The starting design is a nanobody set against the receiver domain of a response regulator from Pseudomonadota.

Target sequence: MIGKMATKKILIVDDNEEVRNLIFLSLNMMSYDLYQAGDSDQATSQFEKQLPDLVVLDIMLPGDKSGLDLCAEFKKNGKHNCKIILLSAMSQPADISKGYDAGADAYITKPFSPMALIREIHKLAR

Starting nanobody: EVQLVESGGGQVETGGSLRLSCQASGSLSSLYRMAWFRQRPGKEREFVATIVISDGRTTYGSSVKGRFTISRDNAKSTVYLQMNSLKPEDTAVYYCYANYGFSESWGQGTQVTVSS

Predicted structure:
Amino acid sequence: MIGKMATKKILIVDDNEEVRNLIFLSLNMMSYDLYQAGDSDQATSQFEKQLPDLVVLDIMLPGDKSGLDLCAEFKKNGKHNCKIILLSAMSQPADISKGYDAGADAYITKPFSPMALIREIHKLAR
Amino acid sequence: EVQLVESGGGQVETGGSLRLSCQASGSLSSLYRMAWFRQRPGKEREFVATIVISDGRTTYGSSVKGRFTISRDNAKSTVYLQMNSLKPEDTAVYYCYANYGFSESWGQGTQVTVSS
């Protein structure tokens, strides 16, 4: 039923260019449209412009909004059903609970394997 | 695993200056970025300033731009935050941050208190 439907759009938000590029290359062989942002302002701009189906979102970003702030805003203001994966070094149950309270669909703690992230992307983007 | 140790916090009057230091346990060249975040009373951690290690590019939060300067000393594996024209709203615990590959590290935090 879905084979030739619109390509899923994934926005990758992380301040580390090398991490973003590795994730991009790992996903580029798949049937996704990929977008990148390195700070909270770029993330907001790309979200509004591209209307992504899934956002990979680092919590500790340069800029005036954290990834938790952006997660809540994207879930509240999204006109589409957007999935959000949060990335964070904060691994205590209370920290993870804050991520899900902000609307995250998954929470991956740092350090993370690229393969684990890619598996979660495939799971949520189907 | 990179360890980060902050120092230089303290109490200062409004309009004063303070310099924070953060020493990393290894060479800075192994890191992508170092940064300062702060947590003001009753607030979540917020971004203050960052420096990309490879080229020295800096970015500042809007509330500190023009007053704070991030810098580094590669020989000492240390990043600094020069804080000028301090205001009571700059009172916070300041945290050093580094990211490298798929990992990040945080310091223990250092208290800065700006009195009226």
């Amino acid at each position: 039923m879905i084979g030739k439907m619109a390509t899923k759009k994934i926005l990758i938000v992380d301040d580390n260019e090398e991490v973003r590029n590795l994730i991009f290359l790992s996903l580029n062989m798949m049937s996704y449209d990929l977008y990148q942002a390195g700070d909270s302002d770029q993330a907001t701009s790309q979200f509004e412009k591209q209307l992504p189906d899934l956002v990979v979102l680092d919590i500790m970003l340069p800029g005036d909004k954290s990834g938790l702030d952006l997660c809540a805003e994207f879930k509240k203001n999204g006109k589409h059903n957007c999935k959000i994966i949060l990335l964070s070094a904060m691994s205590q149950p209370a920290d993870i609970s804050k991520g899900y309270d902000a609307g995250a669909d998954a929470y991956i703690t740092k350090p993370f394997s690229p393969m684990a992230l890619i598996r979660e992307i495939h799971k949520l983007a189907r | 695993e990179v360890q980060l140790v902050e120092s230089g916090g303290g109490q200062v009057e409004t309009g004063g200056s303070l310099r924070l230091s953060c020493q990393a346990s290894g060479s800075l060249s192994s890191l992508y970025r170092m940064a300062w975040f702060r947590q003001r009373p009753g607030k979540e951690r917020e971004f203050v300033a960052t420096i990309v290690i490879s080229d020295g590019r800096t970015t500042y939060g809007s509330s500190v731009k023009g007053r704070f300067t991030i810098s580094r000393d590669n020989a000492k594996s240390t990043v600094y935050l020069q804080m000028n024209s301090l205001k009571p709203e700059d009172t916070a615990v300041y945290y050093c941050y580094a990211n490298y590959g798929f990992s990040e590290s945080w310091g223990q935090g250092t208290q800065v208190t700006v009195s009226s």

Numbering runs sequentially along each chain, not by an antibody scheme. The nanobody's CDR1 lies against target Asp15, Asn16 and Glu17, while CDR3 reaches Lys110 and a nonpolar patch around Phe112. Its framework covers target Met60, Pro62 and Gly63, and makes polar contacts with Asp64 and Lys98. All structures and binding outcomes here are computational predictions, not experimental measurements.

Each variant is compared with the baseline, the best design so far. Replaced residues belong to the nanobody, and their contact partners to the target.

## Variant 1

Problem: Tyr32 contacts Asn16 and the Glu17 backbone, Gly101 grazes Asn16 and Val19, and Glu104 forms a salt bridge with Lys110 close to acidic Asp58. What does Y32S+G101T+E104M do?

Solution: It ranks far worse, with no reliable pose. Methionine removes the like-charge pairing with Asp58 but also the salt bridge, which may matter more.

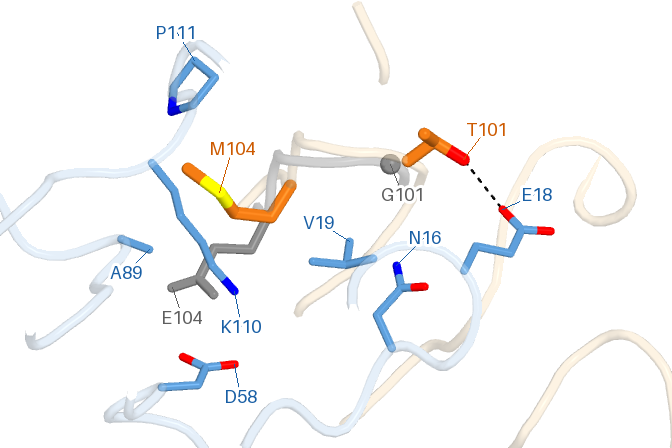
E104M and G101T near target Val19, Asp58 and Lys110, with old side chains gray, new ones orange and target residues blue. The close-ups each come from a single predicted structure, whose polar contacts are dashed; the description keeps to bonds found in a majority of the models.

## Variant 2

Problem: Tyr97 brushes Asp15, Met60 and Lys110, Asn99 hydrogen-bonds to Asp15, and Phe102 rests on Val19, Leu22, Phe112 and Pro114. How does Y97G+N99E+F102L fare?

Solution: The variant ranks worse, and its placement is uncertain. Glutamate may repel Asp15, and leucine may underfill the nonpolar patch.

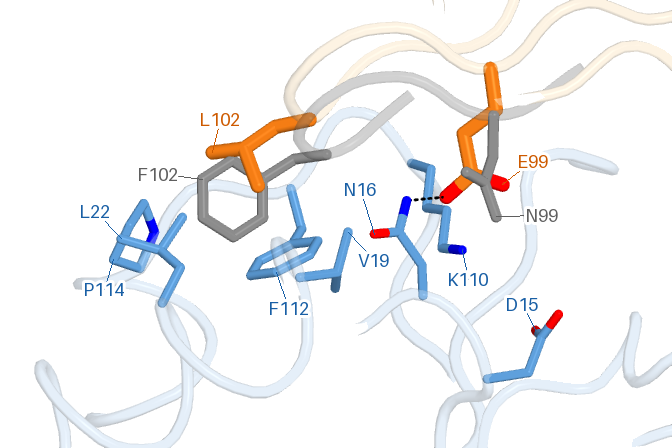
F102L and N99E with target Asp15, Val19 and Phe112.

## Variant 3

Problem: Arg33 forms a salt bridge with Asp15, Asn99's partner too, while Phe102 covers the nonpolar patch. What follows from R33N+N99S+F102Q?

Solution: A far worse ranking follows, without a dependable pose. Losing the charge pair and putting an amide against hydrophobic residues are both plausible costs.

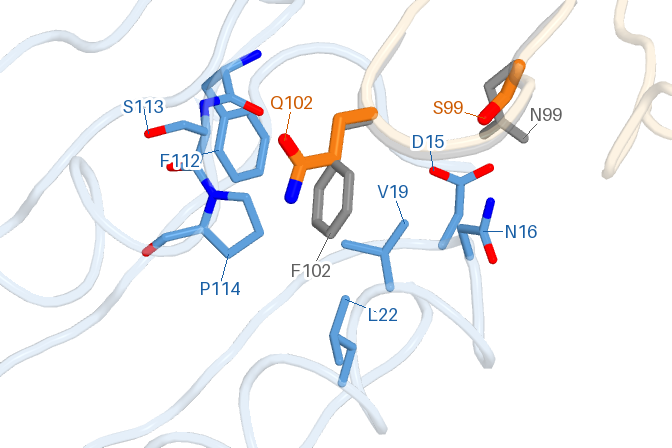
F102Q and N99S laid onto the baseline pose, near target Asp15 and Phe112.

## Variant 4

Problem: Arg33 and Asn99 engage Asp15, and CDR2's Arg57 pairs with Glu17. What about R33K+R57K+N99Y?

Solution: This ranks far worse and has no settled position. Both positive charges survive, so arginine's shape may matter, or tyrosine may crowd position 99.

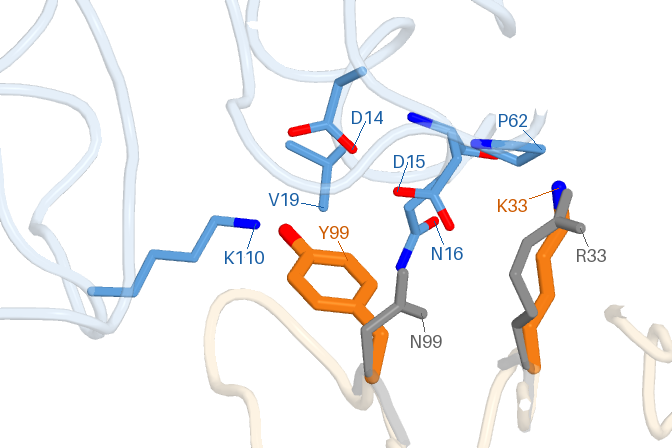
N99Y and R33K laid onto the baseline pose, near target Asp15 and Pro62.

## Variant 5

Problem: Tyr32 hydrogen-bonds to the Glu17 backbone, Tyr97 sits lightly at the interface, and Glu104 pairs with Lys110. Where does Y32F+Y97F+E104M land?

Solution: It ranks far worse, with the pose unresolved. The rings remain, pointing to the lost hydroxyls or carboxylate as possible causes.

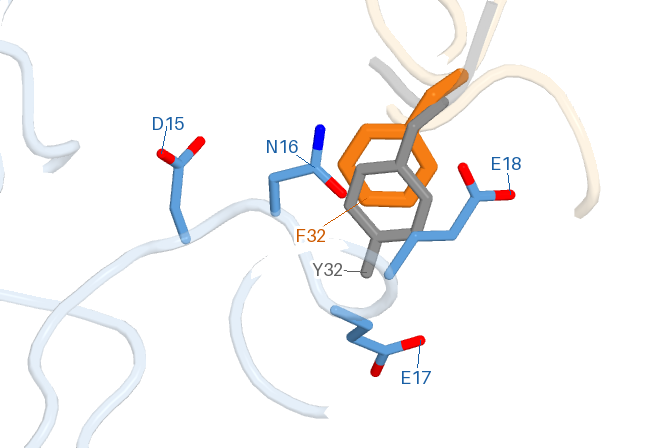
Y32F beside target Asn16 and Glu17.

## Variant 6

Problem: Tyr32 lies on Asn16, Gly101 skims Val19, and Phe102 lies on the Phe112 patch. What comes of Y32T+G101I+F102I?

Solution: The ranking is far worse, and no clear pose emerges. Branched side chains may be poor substitutes for two flat rings.

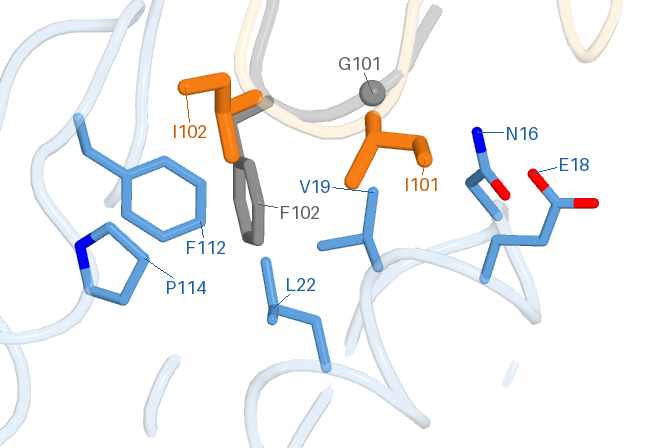
F102I and G101I with target Val19, Leu22 and Phe112.

## Variant 7

Problem: Thr50 has no steady contact, Gly101 grazes Asn16 and Val19, and Ser103 brushes Pro111. What does T50S+G101R+S103D change?

Solution: It ranks far better and becomes the baseline. Asp103 packs against Pro111, while Ser50 only skims Pro62 and Arg101 keeps glycine's light contacts. Phe102 gains a backbone-to-backbone hydrogen bond with target Phe112. CDR3 seems better seated, though no single replacement can take the credit.

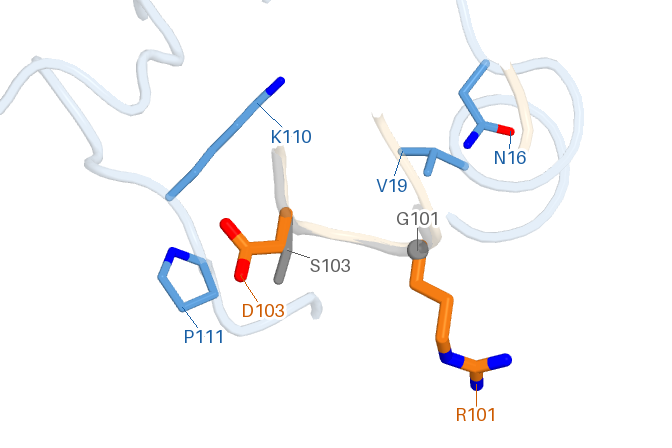
G101R and S103D with target Asn16, Val19 and Pro111.

## Variant 8

Problem: Tyr32 rests on Asn16, Tyr100 grazes it, and Tyr97 brushes Asp15 and Met60. How does Y32N+Y97F+Y100S compare?

Solution: It ranks far worse and cannot be placed with confidence. Tyr32 has the firmest contact of the three, making its loss a likely contributor.

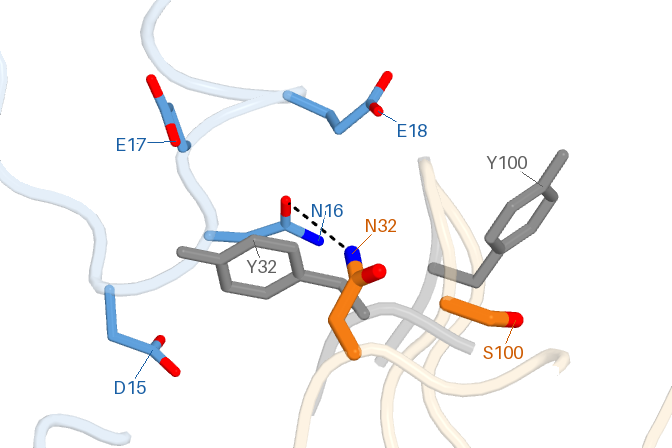
Y32N and Y100S near target Asp15 and Asn16.

## Variant 9

Problem: Arg33 pairs with Asp15, Arg101 skims Asn16 and Val19, and Phe102 holds the nonpolar patch. What happens with R33N+R101D+F102W?

Solution: The result ranks far worse, with an unreliable pose. Two positive charges vanish near an acidic stretch of the target, and tryptophan may be too bulky.

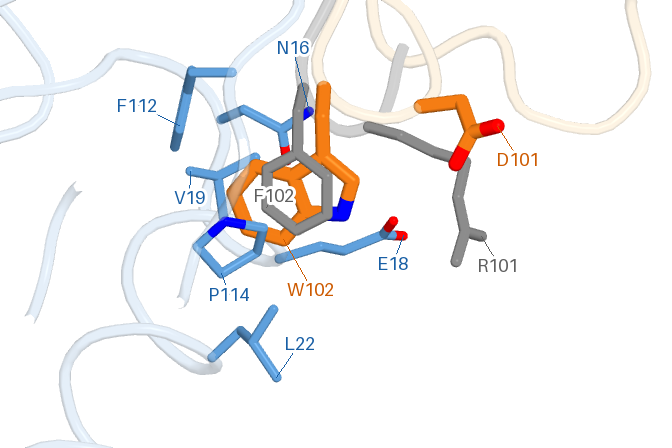
F102W and R101D laid onto the baseline pose, near target Glu18 and Phe112.

## Variant 10

Problem: Tyr32 touches Asn16, Phe102 meets Phe112, and Glu104 contacts Ala89 and Lys110. How does Y32S+F102L+E104Q do?

Solution: It too ranks far worse, lacking a firm pose. Glutamine keeps glutamate's shape without its charge, but two lost rings could equally be responsible.

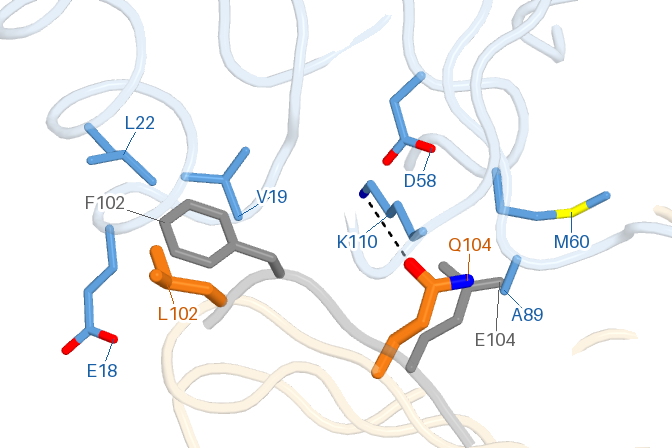
F102L and E104Q with target Val19, Asp58 and Lys110.

## Variant 11

Problem: Ser50 grazes Pro62, Asn99 bonds to Asp15, and Asp103 leans on Pro111. What is the effect of S50T+N99I+D103S?

Solution: The design ranks far worse, its placement in doubt. Reverting two replacements may undo the seating of CDR3, and isoleucine may fit badly beside Asp15.

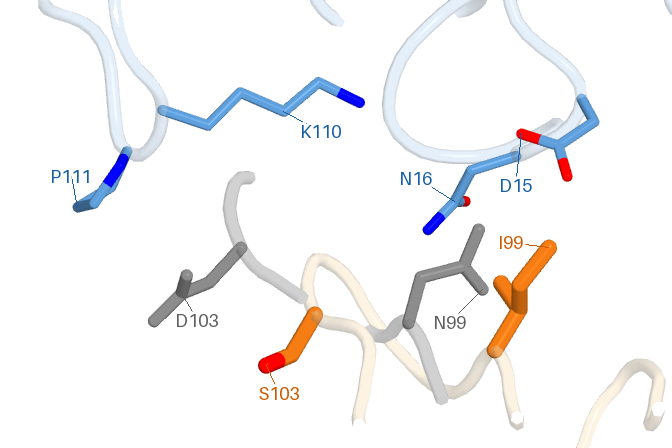
N99I and D103S near target Asp15 and Pro111.

## Variant 12

Problem: Tyr97 brushes Asp15 and Met60, Asn99 hydrogen-bonds to Asp15, and Tyr100 skims Asn16. What does Y97Q+N99G+Y100L bring?

Solution: This one ranks better and is the new baseline. Gln97 and Leu100 only graze Met60 and Asn16, respectively, and Gly99 has no steady contact. However, nanobody Tyr32 now packs against Asp15 and hydrogen-bonds to it, and Trp106 reaches target Met90. Smaller side chains may let these neighbors settle closer.

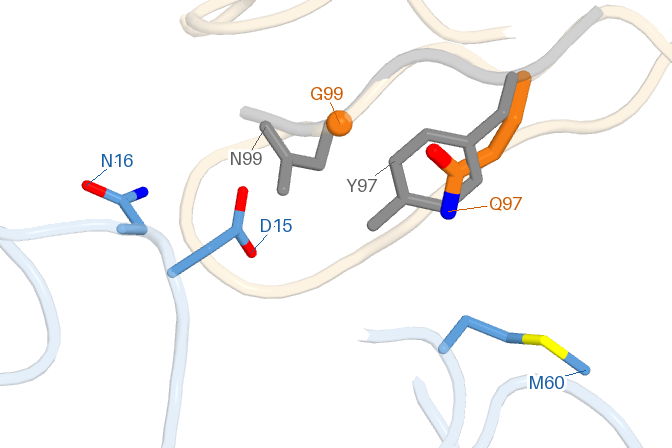
Y97Q and N99G with target Asp15, Asn16 and Met60.

## Variant 13

Problem: Arg33 pairs with Asp15, Phe102 covers the nonpolar patch, and Glu104 pairs with Lys110. Where does R33N+F102L+E104K rank?

Solution: It ranks far worse, with no trustworthy pose. Both salt bridges are forfeited, and Lys104 could repel Lys110 despite complementing Asp58.

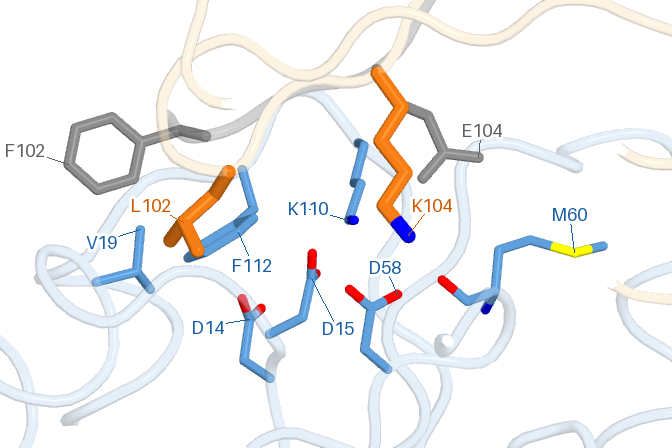
F102L and E104K laid onto the baseline pose, near target Asp58, Lys110 and Phe112.

## Variant 14

Problem: Tyr32 and Arg33 both hold Asp15, while Arg101 grazes Asn16, Glu18 and Val19. What does Y32K+R33Y+R101V yield?

Solution: It yields a far worse ranking and an indefinite pose. Swapping the order of ring and positive charge probably disrupts the fit around Asp15.

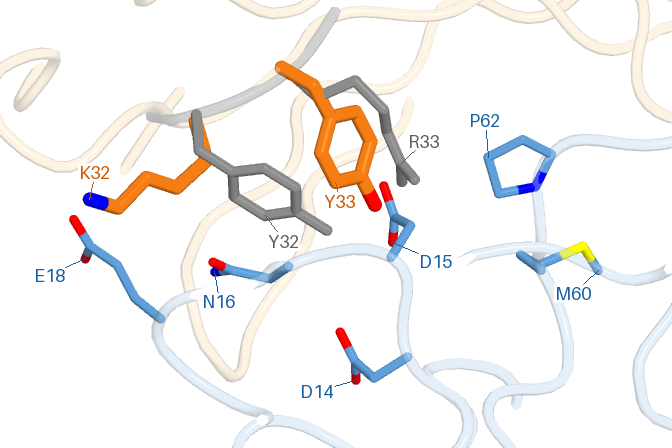
Y32K and R33Y laid onto the baseline pose, near target Asp15 and Asn16.

## Variant 15

Problem: Arg33 and Glu104 form salt bridges with Asp15 and Lys110, and Phe102 packs against Phe112. How does R33L+F102M+E104L perform?

Solution: The variant ranks far worse, and its position is unclear. Nonpolar side chains would leave both target charges without these partners.

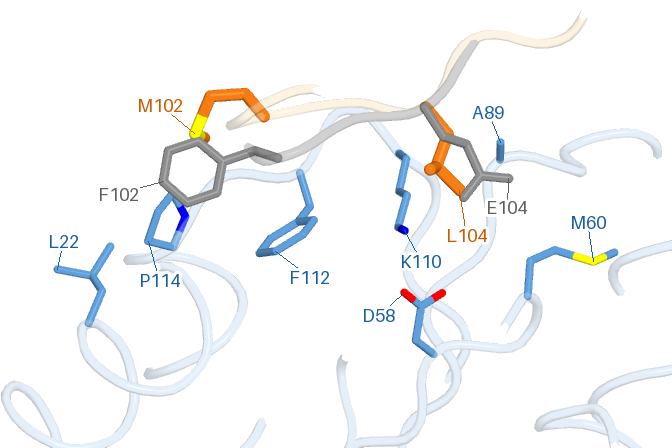
F102M and E104L laid onto the baseline pose, near target Lys110 and Phe112.

## Variant 16

Problem: Arg33 holds Asp15, Arg101 skims Glu18 and its neighbors, and Asp103 rests on Pro111. What about R33G+R101K+D103Y?

Solution: Again the ranking is far worse, without a credible pose. Glycine cannot supply the salt bridge, and tyrosine may crowd Pro111.

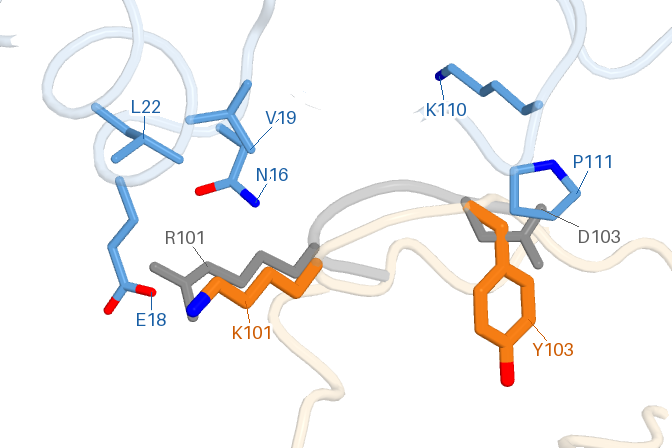
R101K and D103Y laid onto the baseline pose, near target Glu18 and Pro111.

## Variant 17

Problem: Tyr32 contacts Asp15 and Asn16, Arg33 pairs with Asp15, and Arg101 brushes Glu18. What results from Y32N+R33K+R101I?

Solution: It ranks far worse. Lys33 keeps the salt bridge, Asn32 hydrogen-bonds to Asn16 and Glu18, and Ile101 packs against Glu18. Nanobody Phe47, Arg57 and Leu100 also gain contacts, with target Leu61, Glu17 and Asn16. Losing Tyr32's hold on Asp15 may contribute, but the contacts do not readily explain so large a drop.

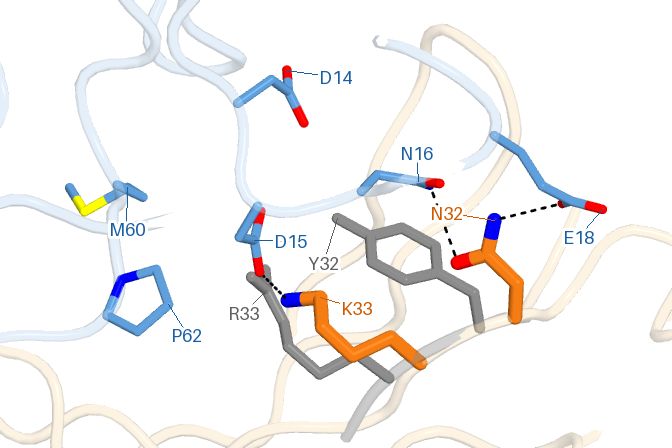
Y32N and R33K with target Asp15, Asn16 and Glu18.

## What the target favors

The best design is variant 12, carrying T50S+Y97Q+N99G+Y100L+G101R+S103D. It ranks far better than the start, with a confidently predicted interface.

Final nanobody: EVQLVESGGGQVETGGSLRLSCQASGSLSSLYRMAWFRQRPGKEREFVASIVISDGRTTYGSSVKGRFTISRDNAKSTVYLQMNSLKPEDTAVYYCQAGLRFDESWGQGTQVTVSS

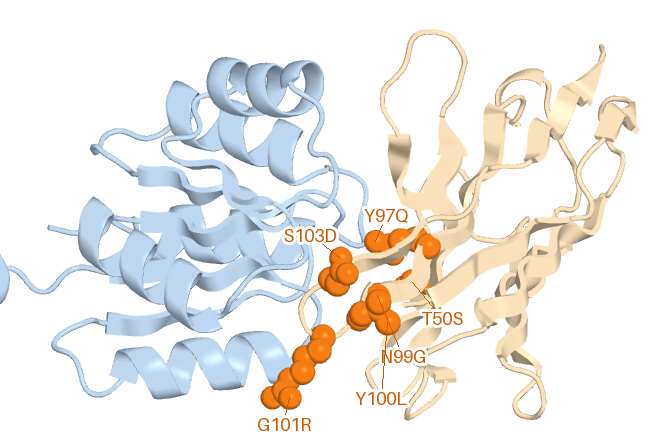
The final complex, with the target pale blue, the nanobody pale orange and side chains that differ from the start as orange spheres.

The predictions favor Tyr32 and Arg33 around target Asp15, a phenylalanine at 102 on the Val19, Leu22, Phe112 and Pro114 patch, and an acidic residue at 104 facing Lys110. Every variant altering one of these ranks worse, although replacements always come in threes, so individual roles remain inferences.

The framework adds aromatic packing through Phe37, Phe47 and Trp106 on target Met60, Pro62, Gly63 and Met90. Its Glu44 pairs with target Lys98, and its Ser62 bonds to target Asp64.

The gains come from changing mostly light contacts, with Asp103 on target Pro111 and less bulk at nanobody positions 97, 99 and 100. The predictions favor keeping that arrangement, and avoiding larger side chains at 99, loss of the rings at 32 and 102, and removal of the charges at 33 and 104.